Fitting an antibody to a blue copper protein

How could an antibody grip a surface where acidic side chains and exposed backbone lay beside small hydrophobic patches? That was the problem posed by the strands and loops of our target, a bacterial blue (type 1) copper domain-containing protein.

The target sequence was: MTEKASIEIKNFAFVPKTLTVKKGTAITFTNQDPVGHTATADDGSFDTGLIAAGESESVTFDKAGIYTYHCAPHPYMKATIVVE

The starting antibody Fv was: VH: QVQLQQSGADLVRPGASVKLSCTASGFNLINFHVHWVKQRPEQGLEWIGRIKPSNENTKYAPKFQDKATLTADTSSNTAYLQLSSLTSEDTAVYYCGRLQYHGSWGQGTTLTVSS VL: DIVMTQSQKLMSTSVGDRVSITCKASQIDSFYVAWYQQKPGQSPKPLIYLVTKRATGVPDRFTGSGSGTDFTLTINNVQSDDLADYFCLQAFSKRLTFGAGTKLELK

In silico complex, binder last:
Amino acid sequence: MTEKASIEIKNFAFVPKTLTVKKGTAITFTNQDPVGHTATADDGSFDTGLIAAGESESVTFDKAGIYTYHCAPHPYMKATIVVE
Amino acid sequence: QVQLQQSGADLVRPGASVKLSCTASGFNLINFHVHWVKQRPEQGLEWIGRIKPSNENTKYAPKFQDKATLTADTSSNTAYLQLSSLTSEDTAVYYCGRLQYHGSWGQGTTLTVSS
Amino acid sequence: DIVMTQSQKLMSTSVGDRVSITCKASQIDSFYVAWYQQKPGQSPKPLIYLVTKRATGVPDRFTGSGSGTDFTLTINNVQSDDLADYFCLQAFSKRLTFGAGTKLELK
Repeated sequence: MTEKASIEIKNFAFVPKTLTVKKGTAITFTNQDPVGHTATADDGSFDTGLIAAGESESVTFDKAGIYTYHCAPHPYMKATIVVE
Repeated sequence: QVQLQQSGADLVRPGASVKLSCTASGFNLINFHVHWVKQRPEQGLEWIGRIKPSNENTKYAPKFQDKATLTADTSSNTAYLQLSSLTSEDTAVYYCGRLQYHGSWGQGTTLTVSS
Repeated sequence: DIVMTQSQKLMSTSVGDRVSITCKASQIDSFYVAWYQQKPGQSPKPLIYLVTKRATGVPDRFTGSGSGTDFTLTINNVQSDDLADYFCLQAFSKRLTFGAGTKLELK
């Protein structure tokens, strides 16, 4: 069974700012802001692309590790996913 | 290193269909959107559409809605562009790419449609 | 759809010159403007993203600027290796639109 988790994008922030999941988890990013955002890995390992207002995009994490990421147009928006 | 390897050049007759491939190495295709672009020498670059390989969600430019079909196979890390009812207007170089932040493009596939 | 207009189709220049290639968007929204270089027989290569940020390995003589609807790629101290087509790109609405390109050639 595939584990699932959620991250909300609201008020120019990722919520929660740090999320711990198991290997194989699919994480859904849901944009609740009126402007577009991305979830873009700092190491280049994933990029949701532009998530329009009210839309969602998912990323699957198959490898254990610590993944820092940001919003590309708003790089001060930073967060972390820990994969165990 | 991030790389997109496209299938080789193809020569096809009008009315046929063709399926072009784009295989990723150095990253998992499932974690990115894949875009396809058509380039003719005097027409510039035209966006065909994009696919989200994880669920095969697609979006097409209106011009290509009835011409192109995008699919992906995450187990082989490969995206596909199928073009149907080929005419001489489909003669072009076709690129696949991650065209967003830090975009990467494949080397291109030349398609020639000849009567 | 957002239209990206490159009014200069062809520019001739000399080694050492400064050139500016312009791109105008049909609507205001500028944070996803990028610039790509394409040499004959090759795929496009990223130069600039997010209006002003140089892609990895791009020399600092390539600079991007702009705001609102008006965007510019500037090449300082043009080299013979800069012979190429230059394209702007916009991704405002999950669709991509490209400028028609500007061909840079040496005299």

Every structure and outcome here was computed, and none was tested at the bench. Numbering ran sequentially along each chain.

Initially, heavy-chain N31 and F32 lay against target F46 and D47, while heavy-chain H33, heavy-chain K52 and light-chain K94 converged on target E57. Light-chain Y32 covered target L50 and P73. Each mutant was built on, and compared with, the best design so far, which I call the baseline.

We began with heavy-chain N to G at position 28, H to Q at 33 and R to N at 98, plus light-chain K to R at 94. The model suggested far lower affinity. Heavy-chain H33 had hydrogen-bonded to target E57, and light-chain K94 had formed salt bridges with E55 and E57. The mutant could not be placed reliably, so the cause stayed open.

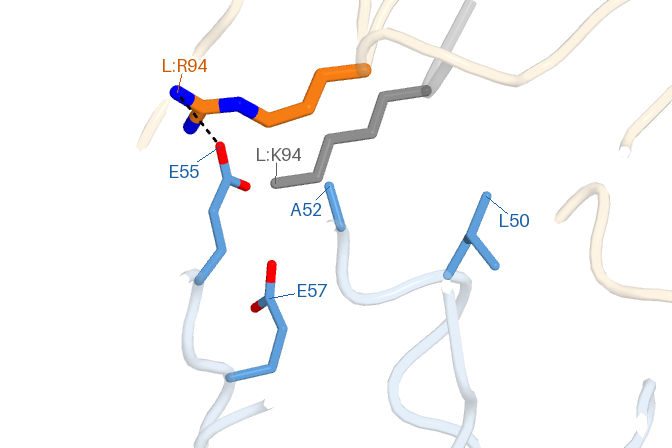
Light-chain K to R at position 94 near target E55 and E57, with the old side chain gray, the new one orange and target residues blue. The close-ups each come from a single predicted structure, whose polar contacts are dashed; the discussion ignores those that don't recur across predictions.

Next came heavy-chain R to N at position 98, with light-chain Y to F at 32, L to Y at 50 and F to R at 92. Against the baseline, the predicted outcome was a wash. Light-chain Y50 added a hydrogen bond to target D47, but light-chain K94 lost its bridge to E57, perhaps offsetting it. These mutations were not kept.

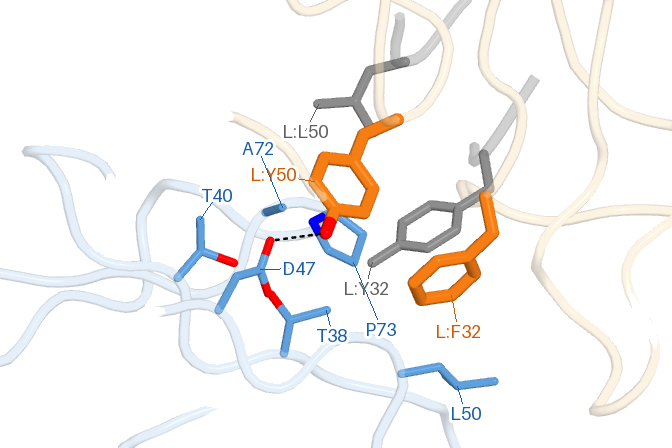
Light-chain Y to F at position 32 and L to Y at 50, near target T38, D47, L50 and A72.

Heavy-chain F to L at position 32 with Y to G at 101 was computed to be affinity-neutral. Leucine kept target F46 but let go of S45 and D47, and glycine gave up tyrosine's packing against T40 and A72. Neither ring seemed essential, though the baseline retained both.

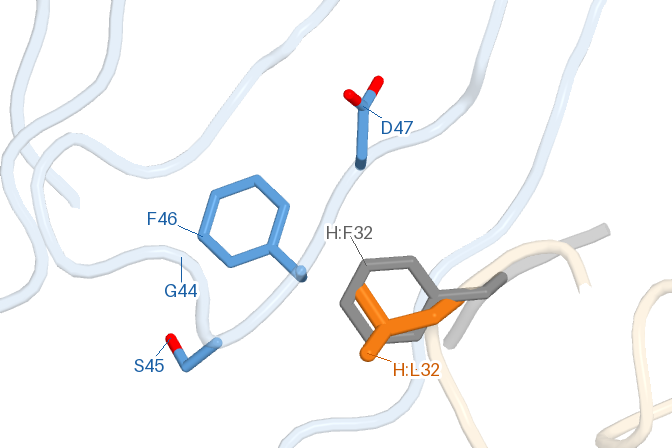
Heavy-chain F to L at position 32, beside target S45, F46 and D47.

For heavy-chain F to K at position 32 and H to E at 33, with light-chain F to M at 31 and L to Y at 50, predicted binding worsened. No dependable structure emerged, but replacing the histidine that bonded to target E57 with another carboxylate plausibly introduced repulsion.

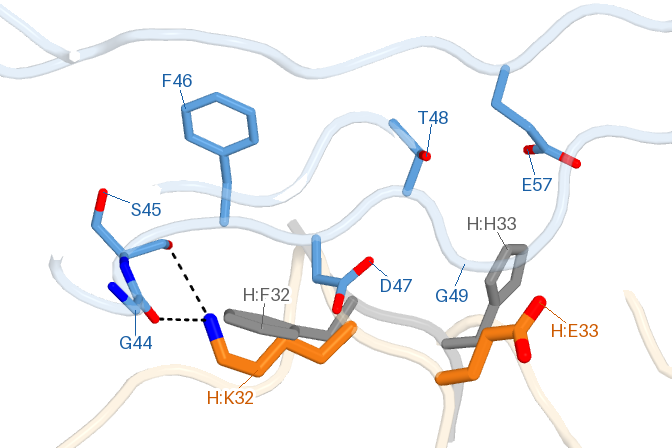
Heavy-chain F to K at position 32 and H to E at 33, near target F46, D47 and E57.

Another mutant combined heavy-chain F to P at position 32 and Y to K at 101 with light-chain L to T at 50 and A to D at 91. The model put its affinity below the baseline's. Side chains that had rested on target F46, T40 and A72 changed together, and proline may have strained the loop, though the new geometry was uncertain.

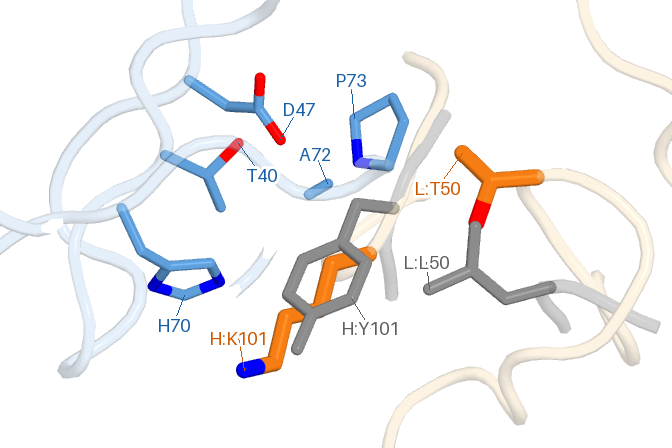
Heavy-chain Y to K at position 101 and light-chain L to T at 50, near target T40 and A72.

Heavy-chain H to S at position 33 with R to D at 98 gave a predicted loss. With no trustworthy complex, I could only infer that serine was too short to reach target E57, or that aspartate, replacing an arginine that grazed G44, suited this acidic surface poorly.

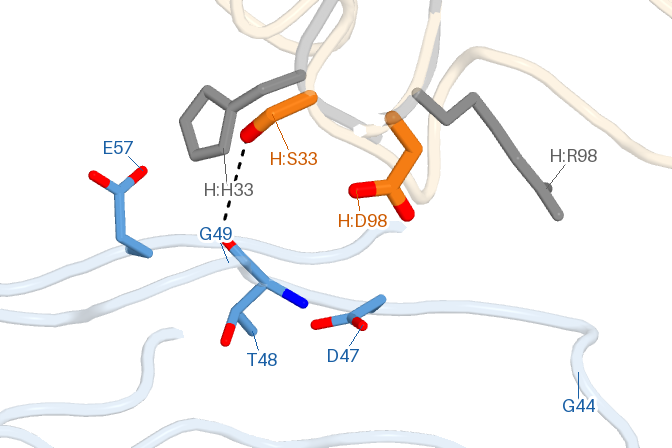
Heavy-chain H to S at position 33 and R to D at 98, near target G44, D47 and E57.

Heavy-chain H to R at position 33 with Q to Y at 100 was modelled as affinity-enhancing, and replaced the starting design as the baseline. Arginine turned the hydrogen bond with target E57 into a salt bridge, lay against G49 and bonded to the backbone of T48 and L50. Its long, charged side chain could serve several acceptors at once. Tyrosine simply preserved glutamine's contact with target G49, so arginine seemed the likelier contributor, although neither was tested alone. Elsewhere, heavy-chain H102 met target G44, and light-chain K94 released E57.

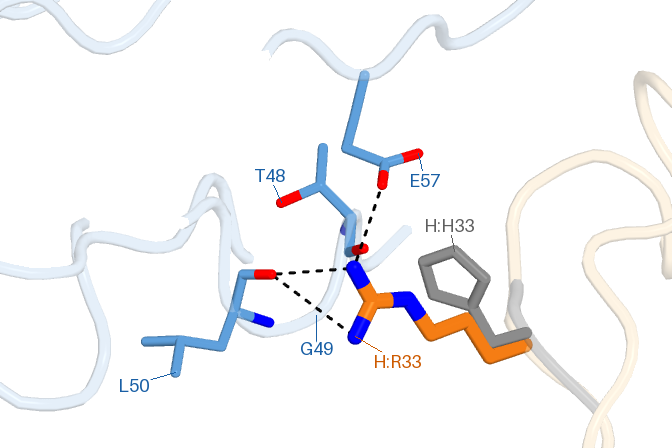
Heavy-chain H to R at position 33, beside target T48, G49, L50 and E57.

With heavy-chain F to K at position 32 and L to N at 99, plus light-chain Y to M at 32 and S to L at 93, computed binding worsened sharply. Aromatic rings that had covered target F46 and P73 disappeared together, possibly costing too much packing, but the model offered no firm arrangement.

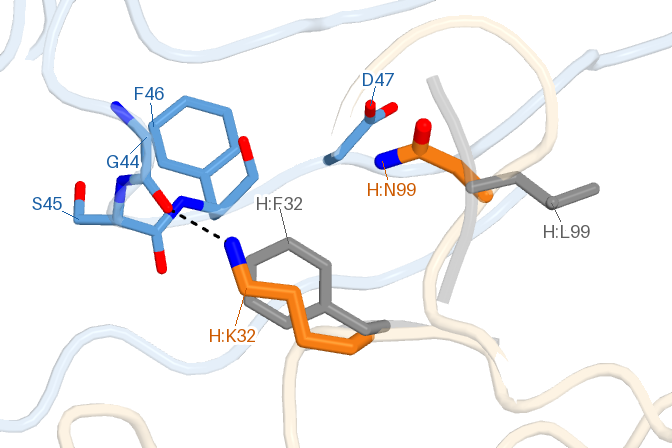
Heavy-chain F to K at position 32 and L to N at 99, near target S45, F46 and D47.

Then came heavy-chain N to D at position 31 and L to R at 99, with light-chain Y to F at 32 and F to S at 92. The model suggested much weaker binding and left the complex unresolved. Heavy-chain N31 had nestled against target F46 and V59 and bonded to the backbone of D47 and T60. Aspartate's side chain, charged and lacking a donor, may have fitted there badly.

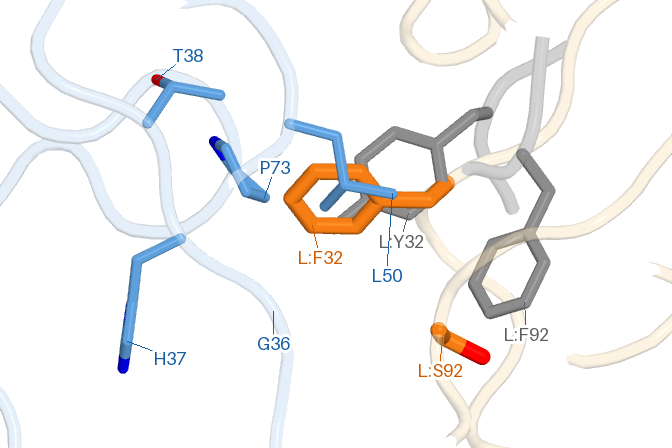
Light-chain Y to F at position 32 and F to S at 92, near target T38, L50 and P73.

For heavy-chain N to R at position 31 with light-chain K to Y at 53, the predicted outcome was a large loss. The lysine had only brushed target A72 and P75, whereas the asparagine was closely engaged. Arginine may have been too bulky there, though no reliable structure showed it.

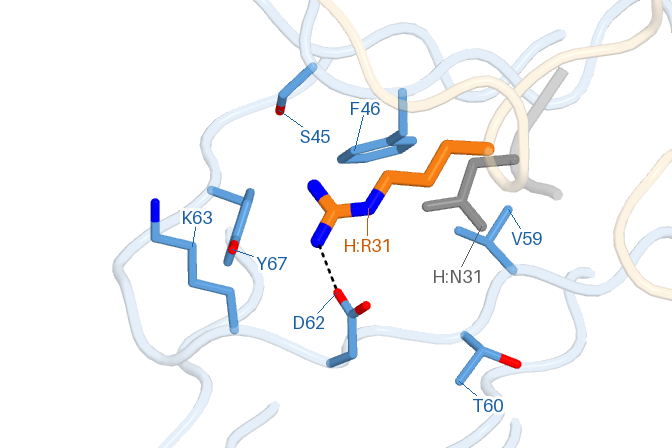
Heavy-chain N to R at position 31, near target F46, V59 and T60.

Heavy-chain N to F at position 31 and Y to N at 101, with light-chain Y to F at 32 and K to L at 53, made a mutant predicted to be strongly affinity-reducing. Its contacts were uncertain. Phenylalanine lacked asparagine's hydrogen-bonding amide, but the heavy-chain tyrosine lying against target T40 and H70 had also gone.

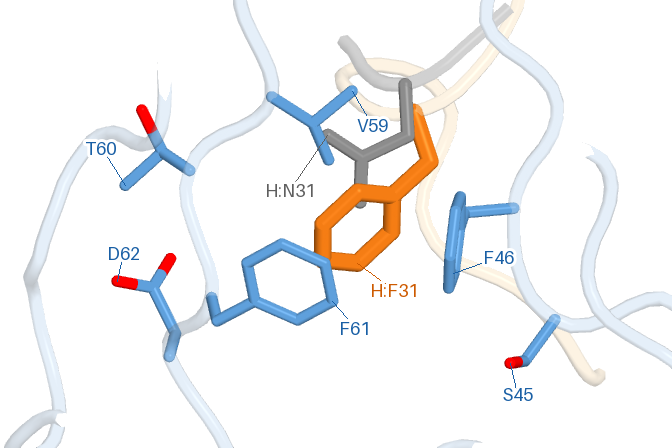
Heavy-chain N to F at position 31, near target F46, V59 and T60.

After heavy-chain R to L at position 33 and L to F at 99, with light-chain Y to W at 32 and F to P at 92, the computed verdict was much worse binding. No convincing complex formed in the model. Leucine could not reproduce arginine's salt bridge to target E57 or its backbone bonds, which was one plausible cause.

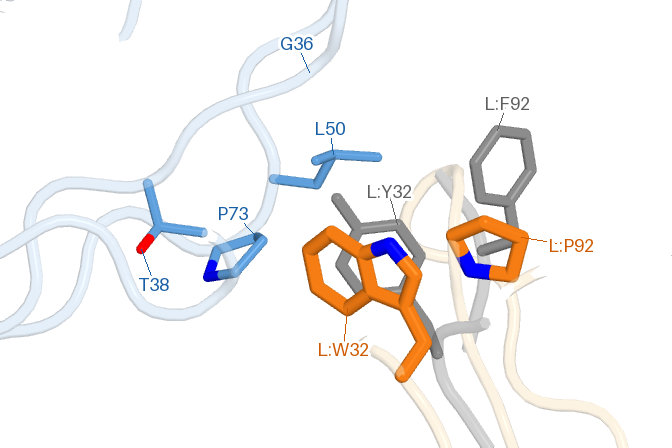
Light-chain Y to W at position 32 and F to P at 92, near target L50 and P73.

The next mutant carried heavy-chain I to K at position 30, N to D at 55 and N to R at 57, plus light-chain D to V at 29. The model suggested far higher affinity, and this became the baseline. Where isoleucine had skimmed target T60, lysine packed against it and formed a salt bridge with D62. Heavy-chain position 57, previously unengaged, now bridged to target E57, while heavy-chain K52 traded its own bridge for a bond to the backbone of target S58. The new charge pairs probably outweighed the awkward placement of heavy-chain D55 near target E57. The valine made no lasting contact.

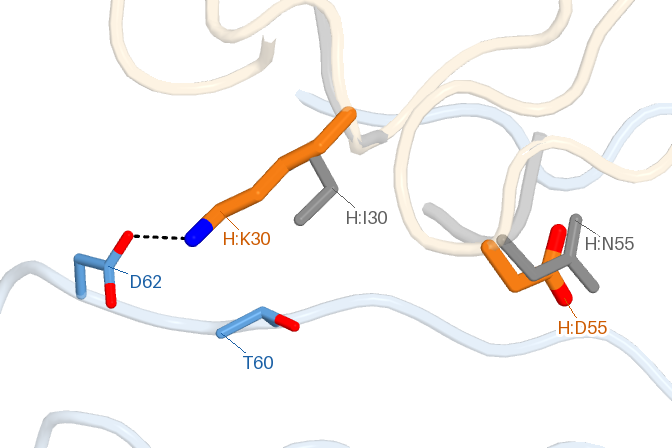
Heavy-chain I to K at position 30 and N to D at 55, with target T60 and D62.

Heavy-chain K to R at position 52, D to N at 55 and Y to K at 101, with light-chain Y to W at 32, produced a predicted loss against that baseline. Arginine bridged to target E57, the like-charge pairing vanished, and tryptophan packed more broadly. However, lysine abandoned target T40 and A72, and heavy-chain N31 lost V59 and its bond to T60, bonding to S45 instead. Those losses apparently mattered more.

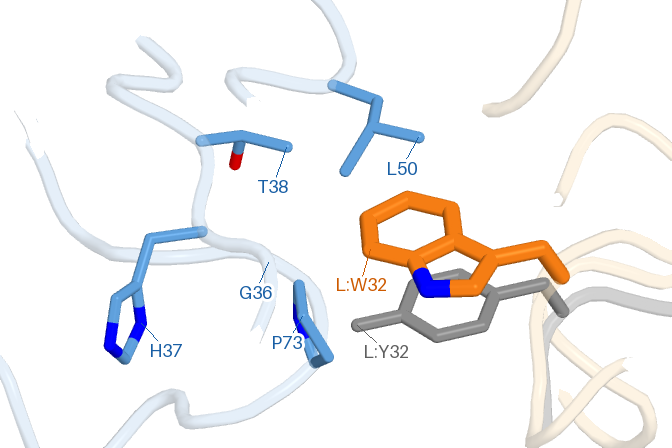
Light-chain Y to W at position 32, beside target G36, T38, L50 and P73.

Heavy-chain K to I at position 30 with S to R at 54 was computed to be affinity-reducing. Serine had scarcely reached target S58, whereas arginine bonded to its backbone and to T60. Isoleucine, though, surrendered both the T60 packing and the D62 salt bridge, suggesting that the lysine had been valuable.

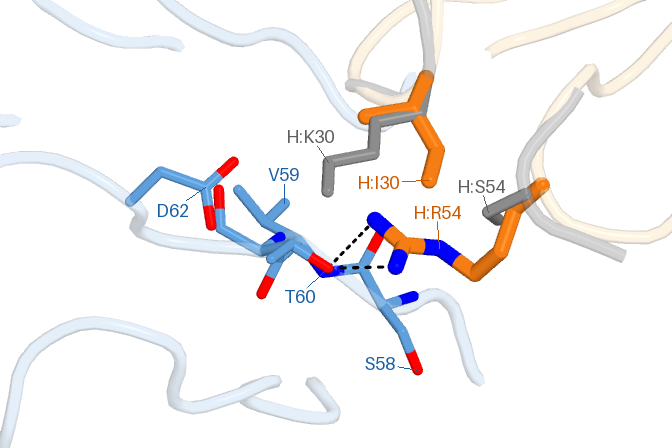
Heavy-chain S to R at position 54 and K to I at 30, near target S58, T60 and D62.

For heavy-chain N to D at position 28, F to W at 32, R to S at 33 and R to N at 57, predicted binding worsened greatly. Both arginines paired with target E57 were removed, and an acid appeared at a position near D62. Charge mismatch seemed likely, although the binding geometry was undetermined.

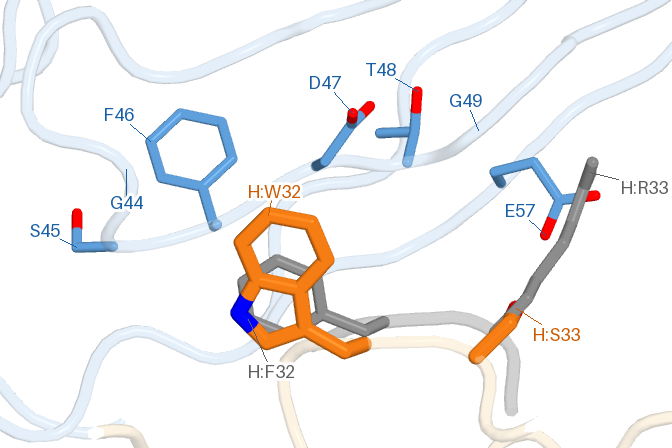
Heavy-chain F to W at position 32 and R to S at 33, near target F46, D47 and E57.

Light-chain Y to W at position 32 with F to L at 92 left modelled affinity higher than before, and both entered the baseline. Tryptophan gave up tyrosine's hydrogen bond to the backbone of target G36, but spread across G36 and T38 as well as L50 and P73. Leucine, like phenylalanine, only grazed target L50. The broader ring plausibly helped, though it had also appeared in two weaker-ranked mutants, so its companions evidently mattered.

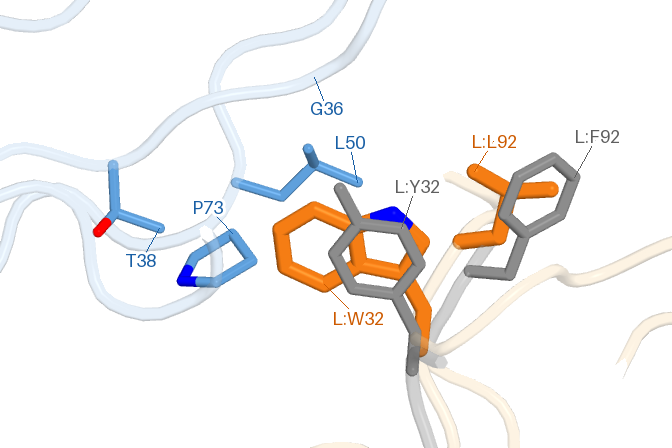
Light-chain Y to W at position 32 and F to L at 92, beside target G36, T38, L50 and P73.

Heavy-chain N to S at position 28, with light-chain F to K at 31, A to S at 91 and K to R at 94, was predicted to be a wash and was not kept. Lysine loosened phenylalanine's contact with target P73, while arginine preserved the salt bridge to E55, suggesting some tolerance at these positions.

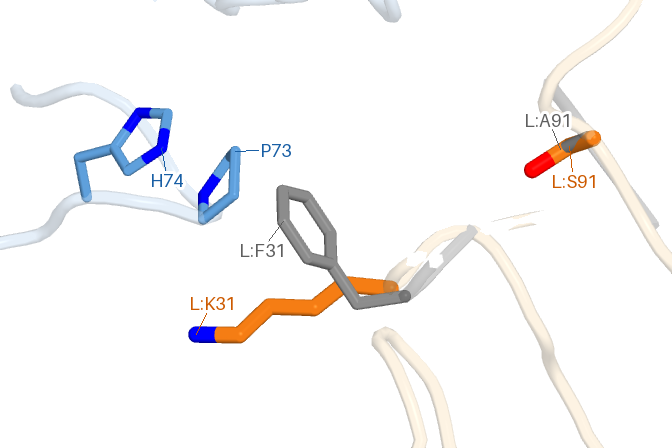
Light-chain F to K at position 31 and A to S at 91, with target P73 and H74.

The best design overall carried heavy-chain K30, R33, D55, R57 and Y100 with light-chain V29, W32 and L92. It had a confidently modelled interface and was predicted to bind far better than the start.

Its sequence was: VH: QVQLQQSGADLVRPGASVKLSCTASGFNLKNFRVHWVKQRPEQGLEWIGRIKPSDERTKYAPKFQDKATLTADTSSNTAYLQLSSLTSEDTAVYYCGRLYYHGSWGQGTTLTVSS VL: DIVMTQSQKLMSTSVGDRVSITCKASQIVSFWVAWYQQKPGQSPKPLIYLVTKRATGVPDRFTGSGSGTDFTLTINNVQSDDLADYFCLQALSKRLTFGAGTKLELK

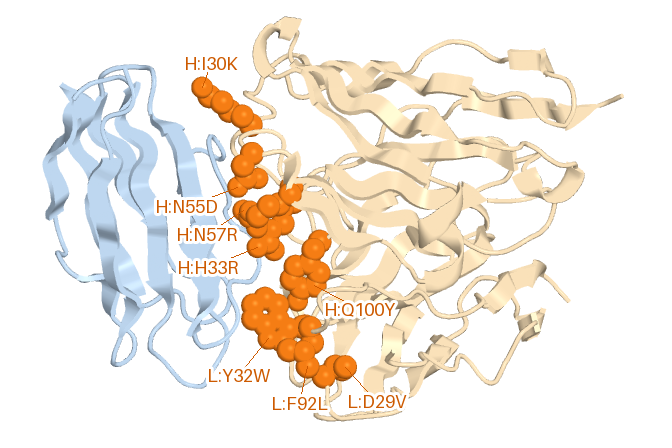
The whole final complex, with the target pale blue, the binder pale orange and side chains that differ from the start as orange spheres.

So what did this target want? The predictions favored long, positive side chains facing its acids: heavy-chain R33 and R57 at target E57, heavy-chain K30 at D62, and lysine or arginine at light-chain 94 for E55. They also favored hydrogen bonds to target backbone, from heavy-chain R33 and the compact N31, and a broad ring at light-chain 32 over target L50 and P73. Heavy-chain F32 and Y101 supplied further packing but appeared more negotiable.

With the caution that mutations always came in groups, the predictions argued against replacing heavy-chain N31, putting short, uncharged or acidic residues in place of heavy-chain R33, or gaining new contacts at the expense of those with target T60 and D62.